Scientist: The target is a DUF4926 domain-containing protein from Sphingobacteriaceae: MITINDNLPTSTLLELKVGDEITDGNTQSGTIKNIEISETDEFLMFIFQLEKQHLTVKKLKQVC

The starting nanobody is: AVQLQASGGGFVQPGGSLRLSCAASGFTSNSVLMGWFRQAPGKEREFVSAILWSIGIPYYADSVKGRFTISRDNSKNTVYLQMNSLRAEDTATYYCAAAQLNVPGAGGYFQYWGQGTQVTVSS

Predicted structure:
Amino acid sequence: MITINDNLPTSTLLELKVGDEITDGNTQSGTIKNIEISETDEFLMFIFQLEKQHLTVKKLKQVC
Amino acid sequence: AVQLQASGGGFVQPGGSLRLSCAASGFTSNSVLMGWFRQAPGKEREFVSAILWSIGIPYYADSVKGRFTISRDNSKNTVYLQMNSLRAEDTATYYCAAAQLNVPGAGGYFQYWGQGTQVTVSS
């Protein structure tokens, strides 16, 4: 079970797959049912869909 | 439609090098992650490396950091994976994969997959 927060490296988030168990370290945990990634000018946003809720991580794009 | 064509696999001795290529077509924007996954027999498919196409930021699984280098050639819509210091544990089918970002509800983050190319590291 992996704890998901904004401090995880982006490479670690990319290793996650459907079926992995994750937690926010508090009250939310579950098995990943789907992963979505979106890109803005400054961020990558990871959305991990669990059975009944989502966990979201926002990662700054590191340009130099 | 997005199409991915992977090539460059082969047989190599431990410590050797190979370079994989993945040519892509059909993306509707530069908001794309392109990269590589691998799957050995009897194991789950695992992330190897990806590059954020818009600005060229590379990402690597811990198991390949320092040995593999991902790069892109925008003029050819092609991603390369330079694999150095190969080990027996790197033996797998390598798949080129892509995520077209900002497409809500399109399924998992890596929606597009090429055919695999075999990499075998054996003495």
């Amino acid at each position: 079970m992996i704890t998901i927060n904004d401090n995880l490296p982006t490479s670690t988030l990319l290793e996650l797959k459907v079926g992995d168990e994750i937690t926010d370290g508090n009250t939310q945990s579950g098995t990943i049912k789907n992963i979505e990634i979106s890109e803005t000018d400054e961020f990558l946003m990871f959305i991990f869909q669990l059975e009944k809720q989502h966990l979201t991580v926002k990662k700054l794009k590191q340009v130099c | 439609a997005v199409q991915l064509q992977a090539s460059g696999g082969g047989f190599v001795q431990p410590g050797g090098s190979l370079r994989l290529s993945c040519a892509a077509s059909g993306f509707t924007s530069n908001s794309v992650l392109m990269g590589w996954f691998r799957q050995a027999p009897g194991k789950e498919r695992e992330f190897v490396s990806a590059i954020l196409w818009s600005i060229g930021i590379p990402y690597y699984a811990d198991s390949v950091k320092g040995r593999f280098t991902i790069s892109r050639d925008n003029s050819k819509n092609t991603v390369y994976l330079q694999m150095n210091s190969l080990r027996a544990e790197d033996t797998a089918t390598y798949y080129c994969a892509a995520a077209q970002l900002n497409v809500p509800g399109a399924g998992g983050y890596f929606q597009y997959w090429g055919q695999g190319t075999q990499v075998t590291v054996s003495s």

Where do they meet?

Colleague: At the target's helix around L14, its strand from N34 to E39, and its tail from K61 to C64. Every structure and outcome here is computed, not measured. Numbering is sequential along each chain; substituted positions are the binder's, and the residues they touch are the target's.

Scientist: What about A to M at position 50 with Y to H at position 59? In CDR2, A50 grazes L14, and Y59 rests on T10 and L14.

Colleague: That is computed to be unfavorable. M50 reaches L14 and H59 keeps both partners, but binder E44 loses its salt bridge to K17, perhaps through a shifted fit.

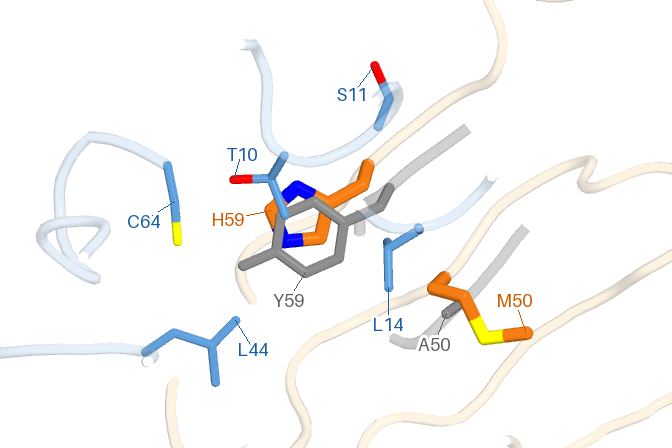
Y to H at position 59 and A to M at position 50 near T10 and L14, with old side chains gray, new ones orange and target residues blue. Throughout, dashed lines are the polar contacts of just the one model drawn; only those that persist from model to model count as bonds in the text.

Scientist: And L to T at position 52, S to T at position 54 and Y to K at position 59? L52 touches E39, L44 and K61, S54 hydrogen-bonds to E39, and Y59 covers the helix.

Colleague: The prediction is strongly unfavorable, with no reliable placement. Lost hydrophobic packing may be responsible.

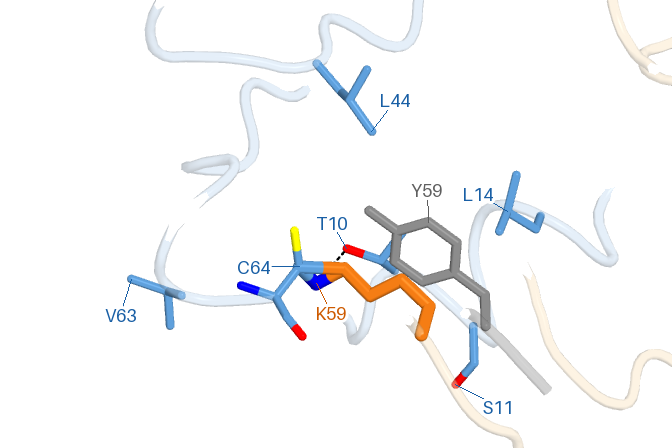
Y to K at position 59, near target T10 and L14.

Scientist: In CDR3, take N to S at position 102, G to A at position 108 and Y to M at position 109. N102 contacts S38 and E39, G108 grazes N34 and I35, and Y109 meets L14, I35 and I37.

Colleague: This candidate is computed to be favorable and becomes the parent sequence. S102 bonds to the I37 and E39 backbones, A108 stays peripheral, and M109 adds L13 and F46. Flexible methionine may fit this hydrophobic pocket better, though no substitution is isolated.

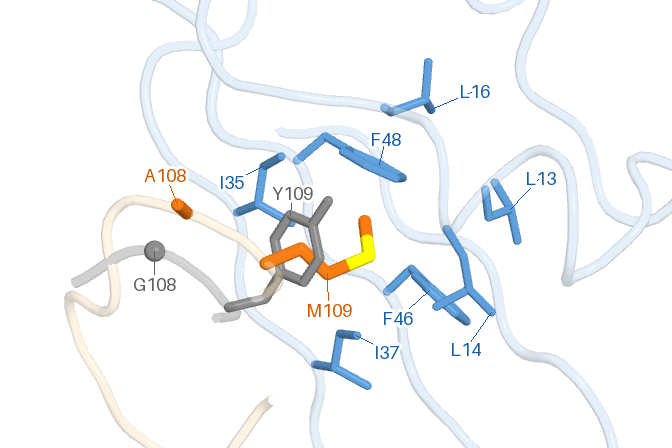
Y to M at position 109 and G to A at position 108, near target L14, I35 and F46.

Scientist: What of I to L at position 57 and P to R at position 104? I57 lies along K61 to V63; P104 brushes E36.

Colleague: They are computed to be unfavorable. The contacts stay the same and don't explain it.

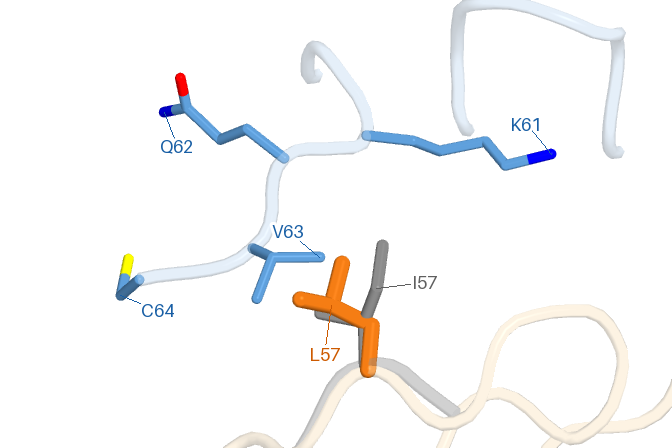
I to L at position 57, beside target K61 to C64.

Scientist: Consider L to W at position 33, L to E at position 52 and F to M at position 110. L33 grazes L14 and I37, L52 meets E39, L44 and K61, and F110 touches L14.

Colleague: The computed effect is very unfavorable, leaving no dependable pose. Glutamate plausibly suits neither oily L44 nor acidic E39.

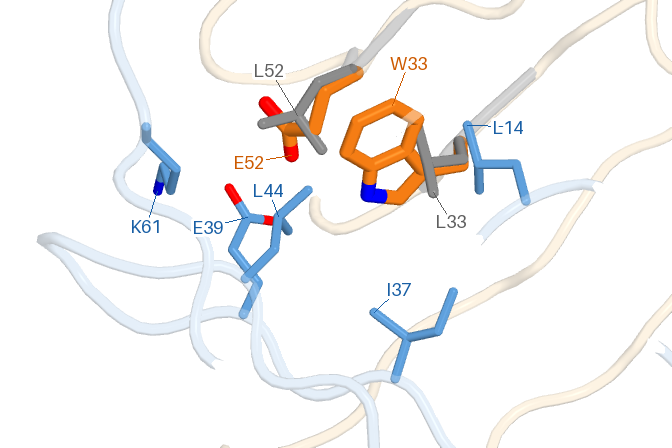
L to E at position 52 and L to W at position 33, overlaid on the earlier pose near target L14 and L44.

Scientist: How about I to R at position 55, I to L at position 57 and G to I at position 105? Both isoleucines touch K61, and G105's backbone bonds to E36.

Colleague: Unfavorable, by prediction. L57 keeps its contacts and I105 reaches I35 and I37. R55 bonds to K61's backbone but brings positive charges together, a possible cost.

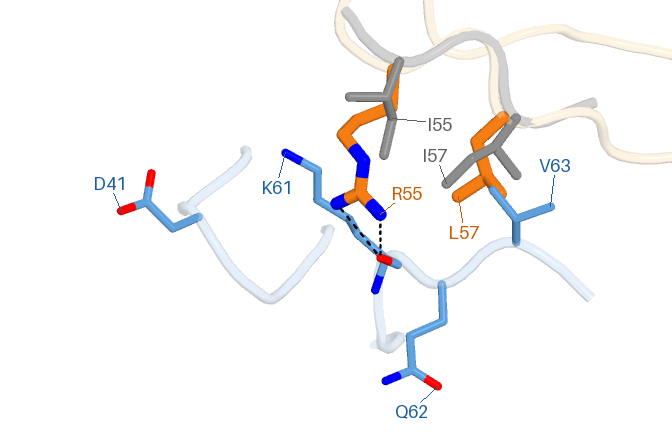
I to L at position 57 and I to R at position 55, near target K61.

Scientist: Suppose S to Y at position 54, A to V at position 108 and M to S at position 109. S54 bonds to E39, A108 skims N34 and I35, and M109 fills the pocket.

Colleague: That set is computed to be unfavorable. Y54 loses E39, V108 grazes I35, and S109 retains only I37, probably leaving the pocket underfilled.

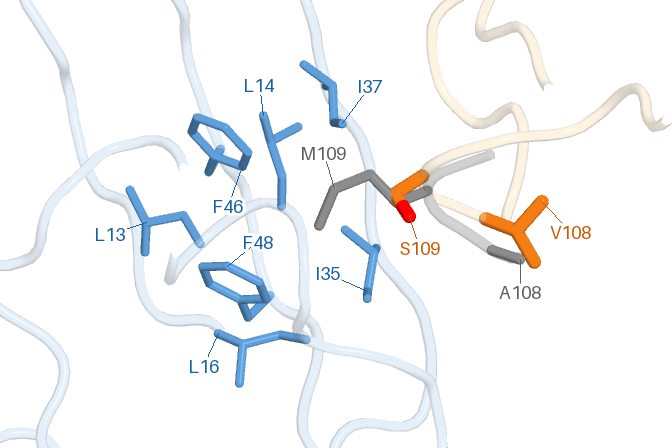
M to S at position 109 and A to V at position 108, near target I35 and I37.

Scientist: And L to F at position 33, L to S at position 52 and G to Q at position 107? L33 skims L14 and I37, L52 meets E39, L44 and K61, and G107's backbone bonds to N34.

Colleague: These are computed to be strongly unfavorable. No trustworthy complex emerges, so losing leucine's packing is only a suspected cause.

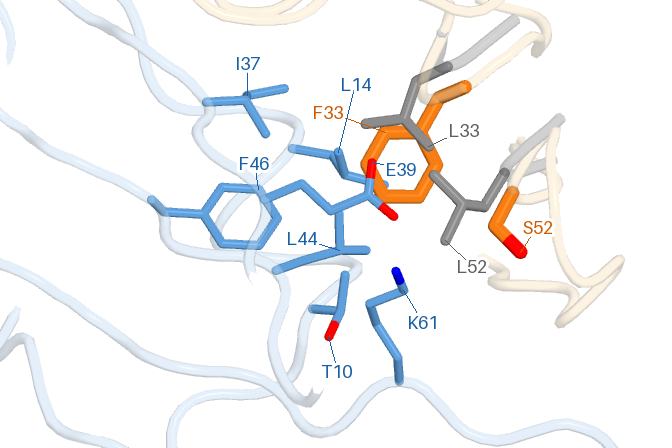
L to F at position 33 and L to S at position 52, near target I37 and L44.

Scientist: What about S to I at position 31 and S to H at position 102? Both serines hydrogen-bond to E39, and S102 also to I37.

Colleague: The pair is computed to be unfavorable. I31 has no stable partner and H102 bonds to E36 instead, suggesting the original bonds matter.

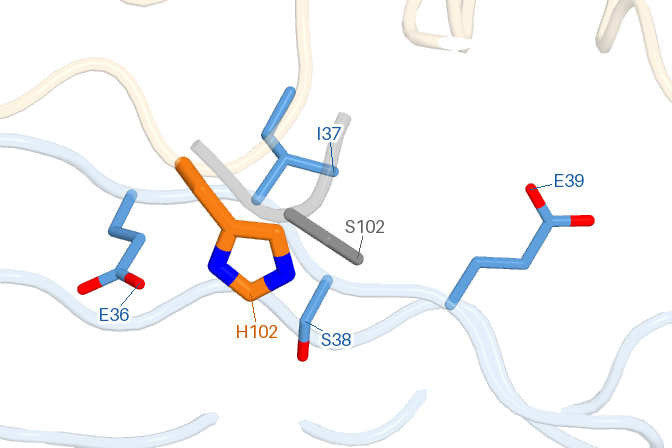
S to H at position 102, beside target E36 to E39.

Scientist: Take S to Y at position 54 with Y to W at position 59, which contact E39 and the helix respectively.

Colleague: The prediction is unfavorable. W59 adds L44, but Y54 again loses E39, which may outweigh the extra packing.

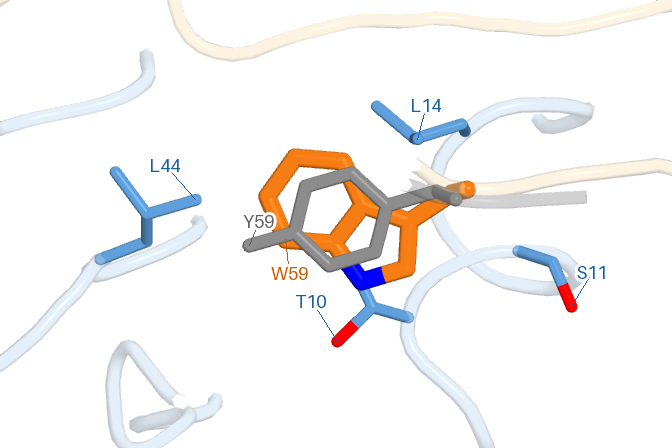
Y to W at position 59, near target T10, L14 and L44.

Scientist: And I to F at position 57 with S to N at position 102? I57 lines K61 to V63, while S102 bonds to I37 and E39.

Colleague: This is computed to be favorable, giving a new parent sequence. F57 lies against Q62 and C64, and the restored N102 keeps both bonds while packing against S38 and E39. Binder Y59 gains a bond to K61's backbone. Either substitution could be improving the fit.

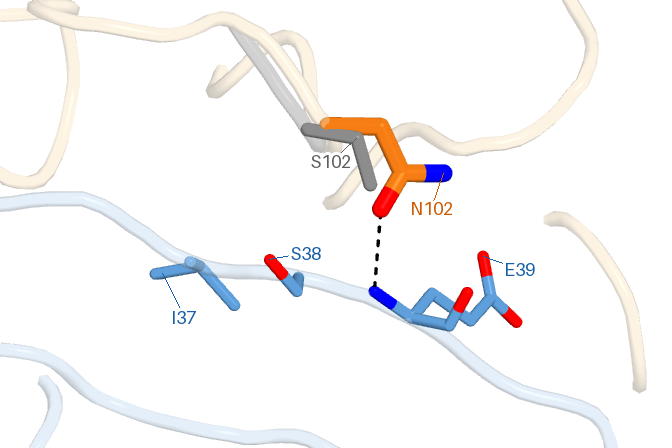
S to N at position 102, beside target I37 to E39.

Scientist: Consider P to V at position 58, N to R at position 102 and F to V at position 110. P58 grazes C64, N102 holds I37 to E39, and F110 touches L14.

Colleague: Strongly unfavorable, as computed. Neither valine makes steady contact, and R102 has only a backbone bond to E39. CDR3 probably shifts, since binder G107 also loses its strand bonds.

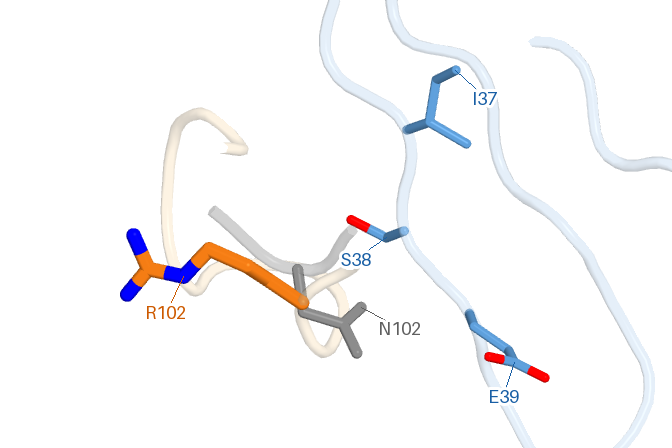
N to R at position 102, beside target I37 to E39.

Scientist: What of Y to D at position 59, G to D at position 105 and F to S at position 110? Both rings touch L14, and G105 bonds to E36.

Colleague: That is computed to be highly unfavorable, with no convincing pose. It likely uncovers L14 while adding negative charge near an acidic strand.

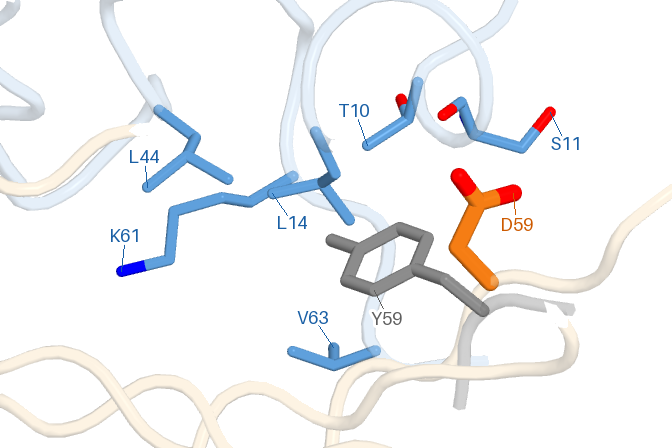
Y to D at position 59, near target T10 and L14.

Scientist: And S to K at position 54 with I to Y at position 55? S54 bonds to E39; I55 rests against K61 and Q62.

Colleague: The computed result is very unfavorable. Both newcomers merely brush the target. Despite its opposite charge, lysine forms no salt bridge with E39, so short serine may simply fit better.

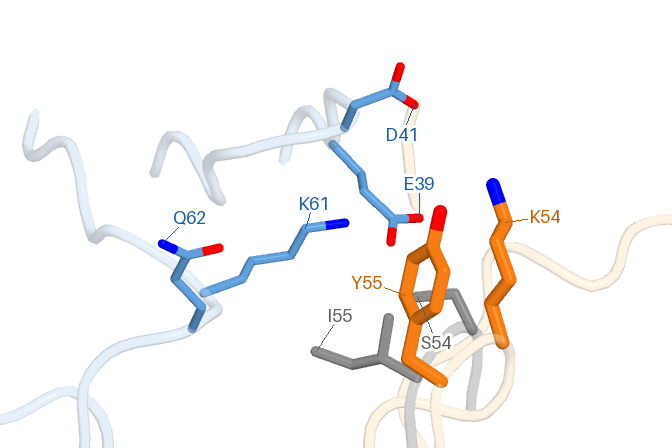
I to Y at position 55 and S to K at position 54, near target E39 and K61.

Scientist: Suppose I to S at position 55, F to I at position 57 and M to N at position 109. I55 and F57 hold the tail, and M109 now touches L14, L16, I35, I37, F46 and F48.

Colleague: This candidate is computed to be strongly unfavorable. S55 loses contact and I57 touches only K61. N109 bonds to the target backbone but misses F46 and F48, apparently a poor trade.

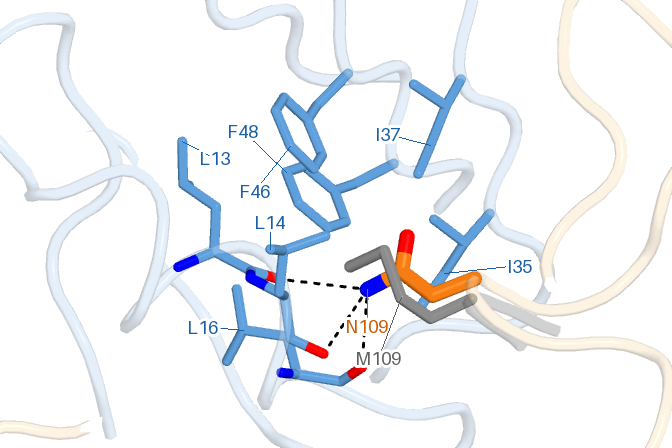
M to N at position 109, near target L14, F46 and F48.

Scientist: How about F to S at position 57, which meets Q62 and C64, and M to H at position 109, in the pocket?

Colleague: The prediction is heavily unfavorable. S57 and H109 bond to the backbones of Q62 and L16 respectively, but polar bonds again seem unable to replace hydrophobic burial.

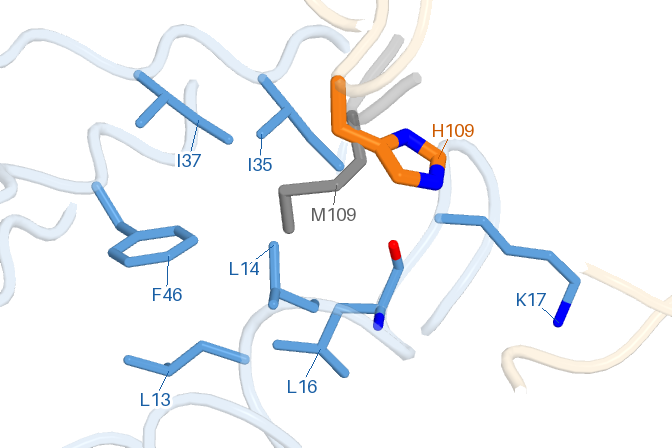
M to H at position 109, near target L16, K17 and I35.

Scientist: And L to V at position 52, Y to S at position 59 and M to I at position 109? L52 touches L44 and K61, Y59 spans T10, L14 and K61, and M109 occupies the pocket.

Colleague: Together they are computed to be strongly unfavorable. V52 only grazes E39 and L44, S59 keeps just T10, and I109 misses L16, F46 and F48. Shorter side chains probably lack the reach.

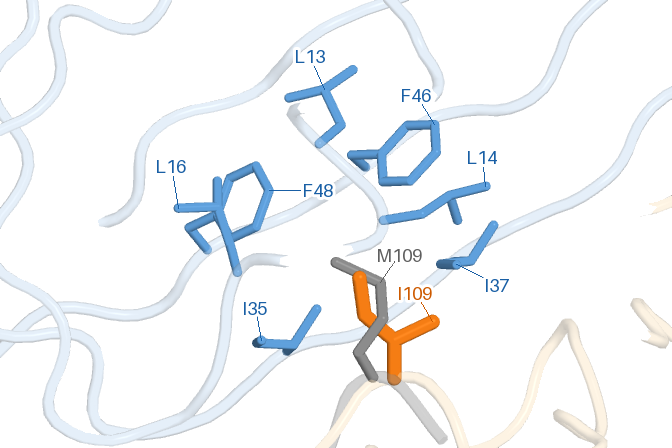
M to I at position 109, near target L14, I37 and F46.

Scientist: Which design comes out best?

Colleague: The one with I to F at position 57, G to A at position 108 and Y to M at position 109, computed to be far more favorable than the start: AVQLQASGGGFVQPGGSLRLSCAASGFTSNSVLMGWFRQAPGKEREFVSAILWSIGFPYYADSVKGRFTISRDNSKNTVYLQMNSLRAEDTATYYCAAAQLNVPGAGAMFQYWGQGTQVTVSS

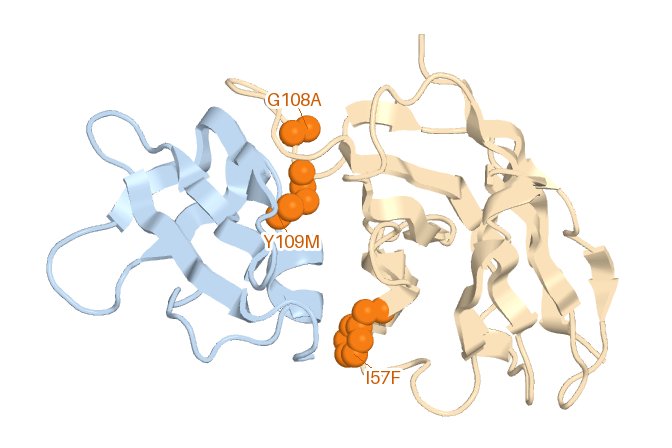
The final complex, with the target pale blue, the binder pale orange and side chains that differ from the start as orange spheres.

Scientist: So what does this target want?

Colleague: The predictions favor a long, flexible, nonpolar side chain at binder position 109, reaching target F46 and F48. They favor aromatic F47, Y59 and F110 around target L14, leucine at 52 against L44, and hydrophobic I55 and F57 along the tail. On the strand, they favor compact polar S31, S54 and N102 bonding to target E39, with backbone bonds from G105 and G107. Because substitutions come in groups, individual roles are inferred, but the predictions argue against shortening the hydrophobic anchors, making them polar, or crowding E39 with bulky side chains.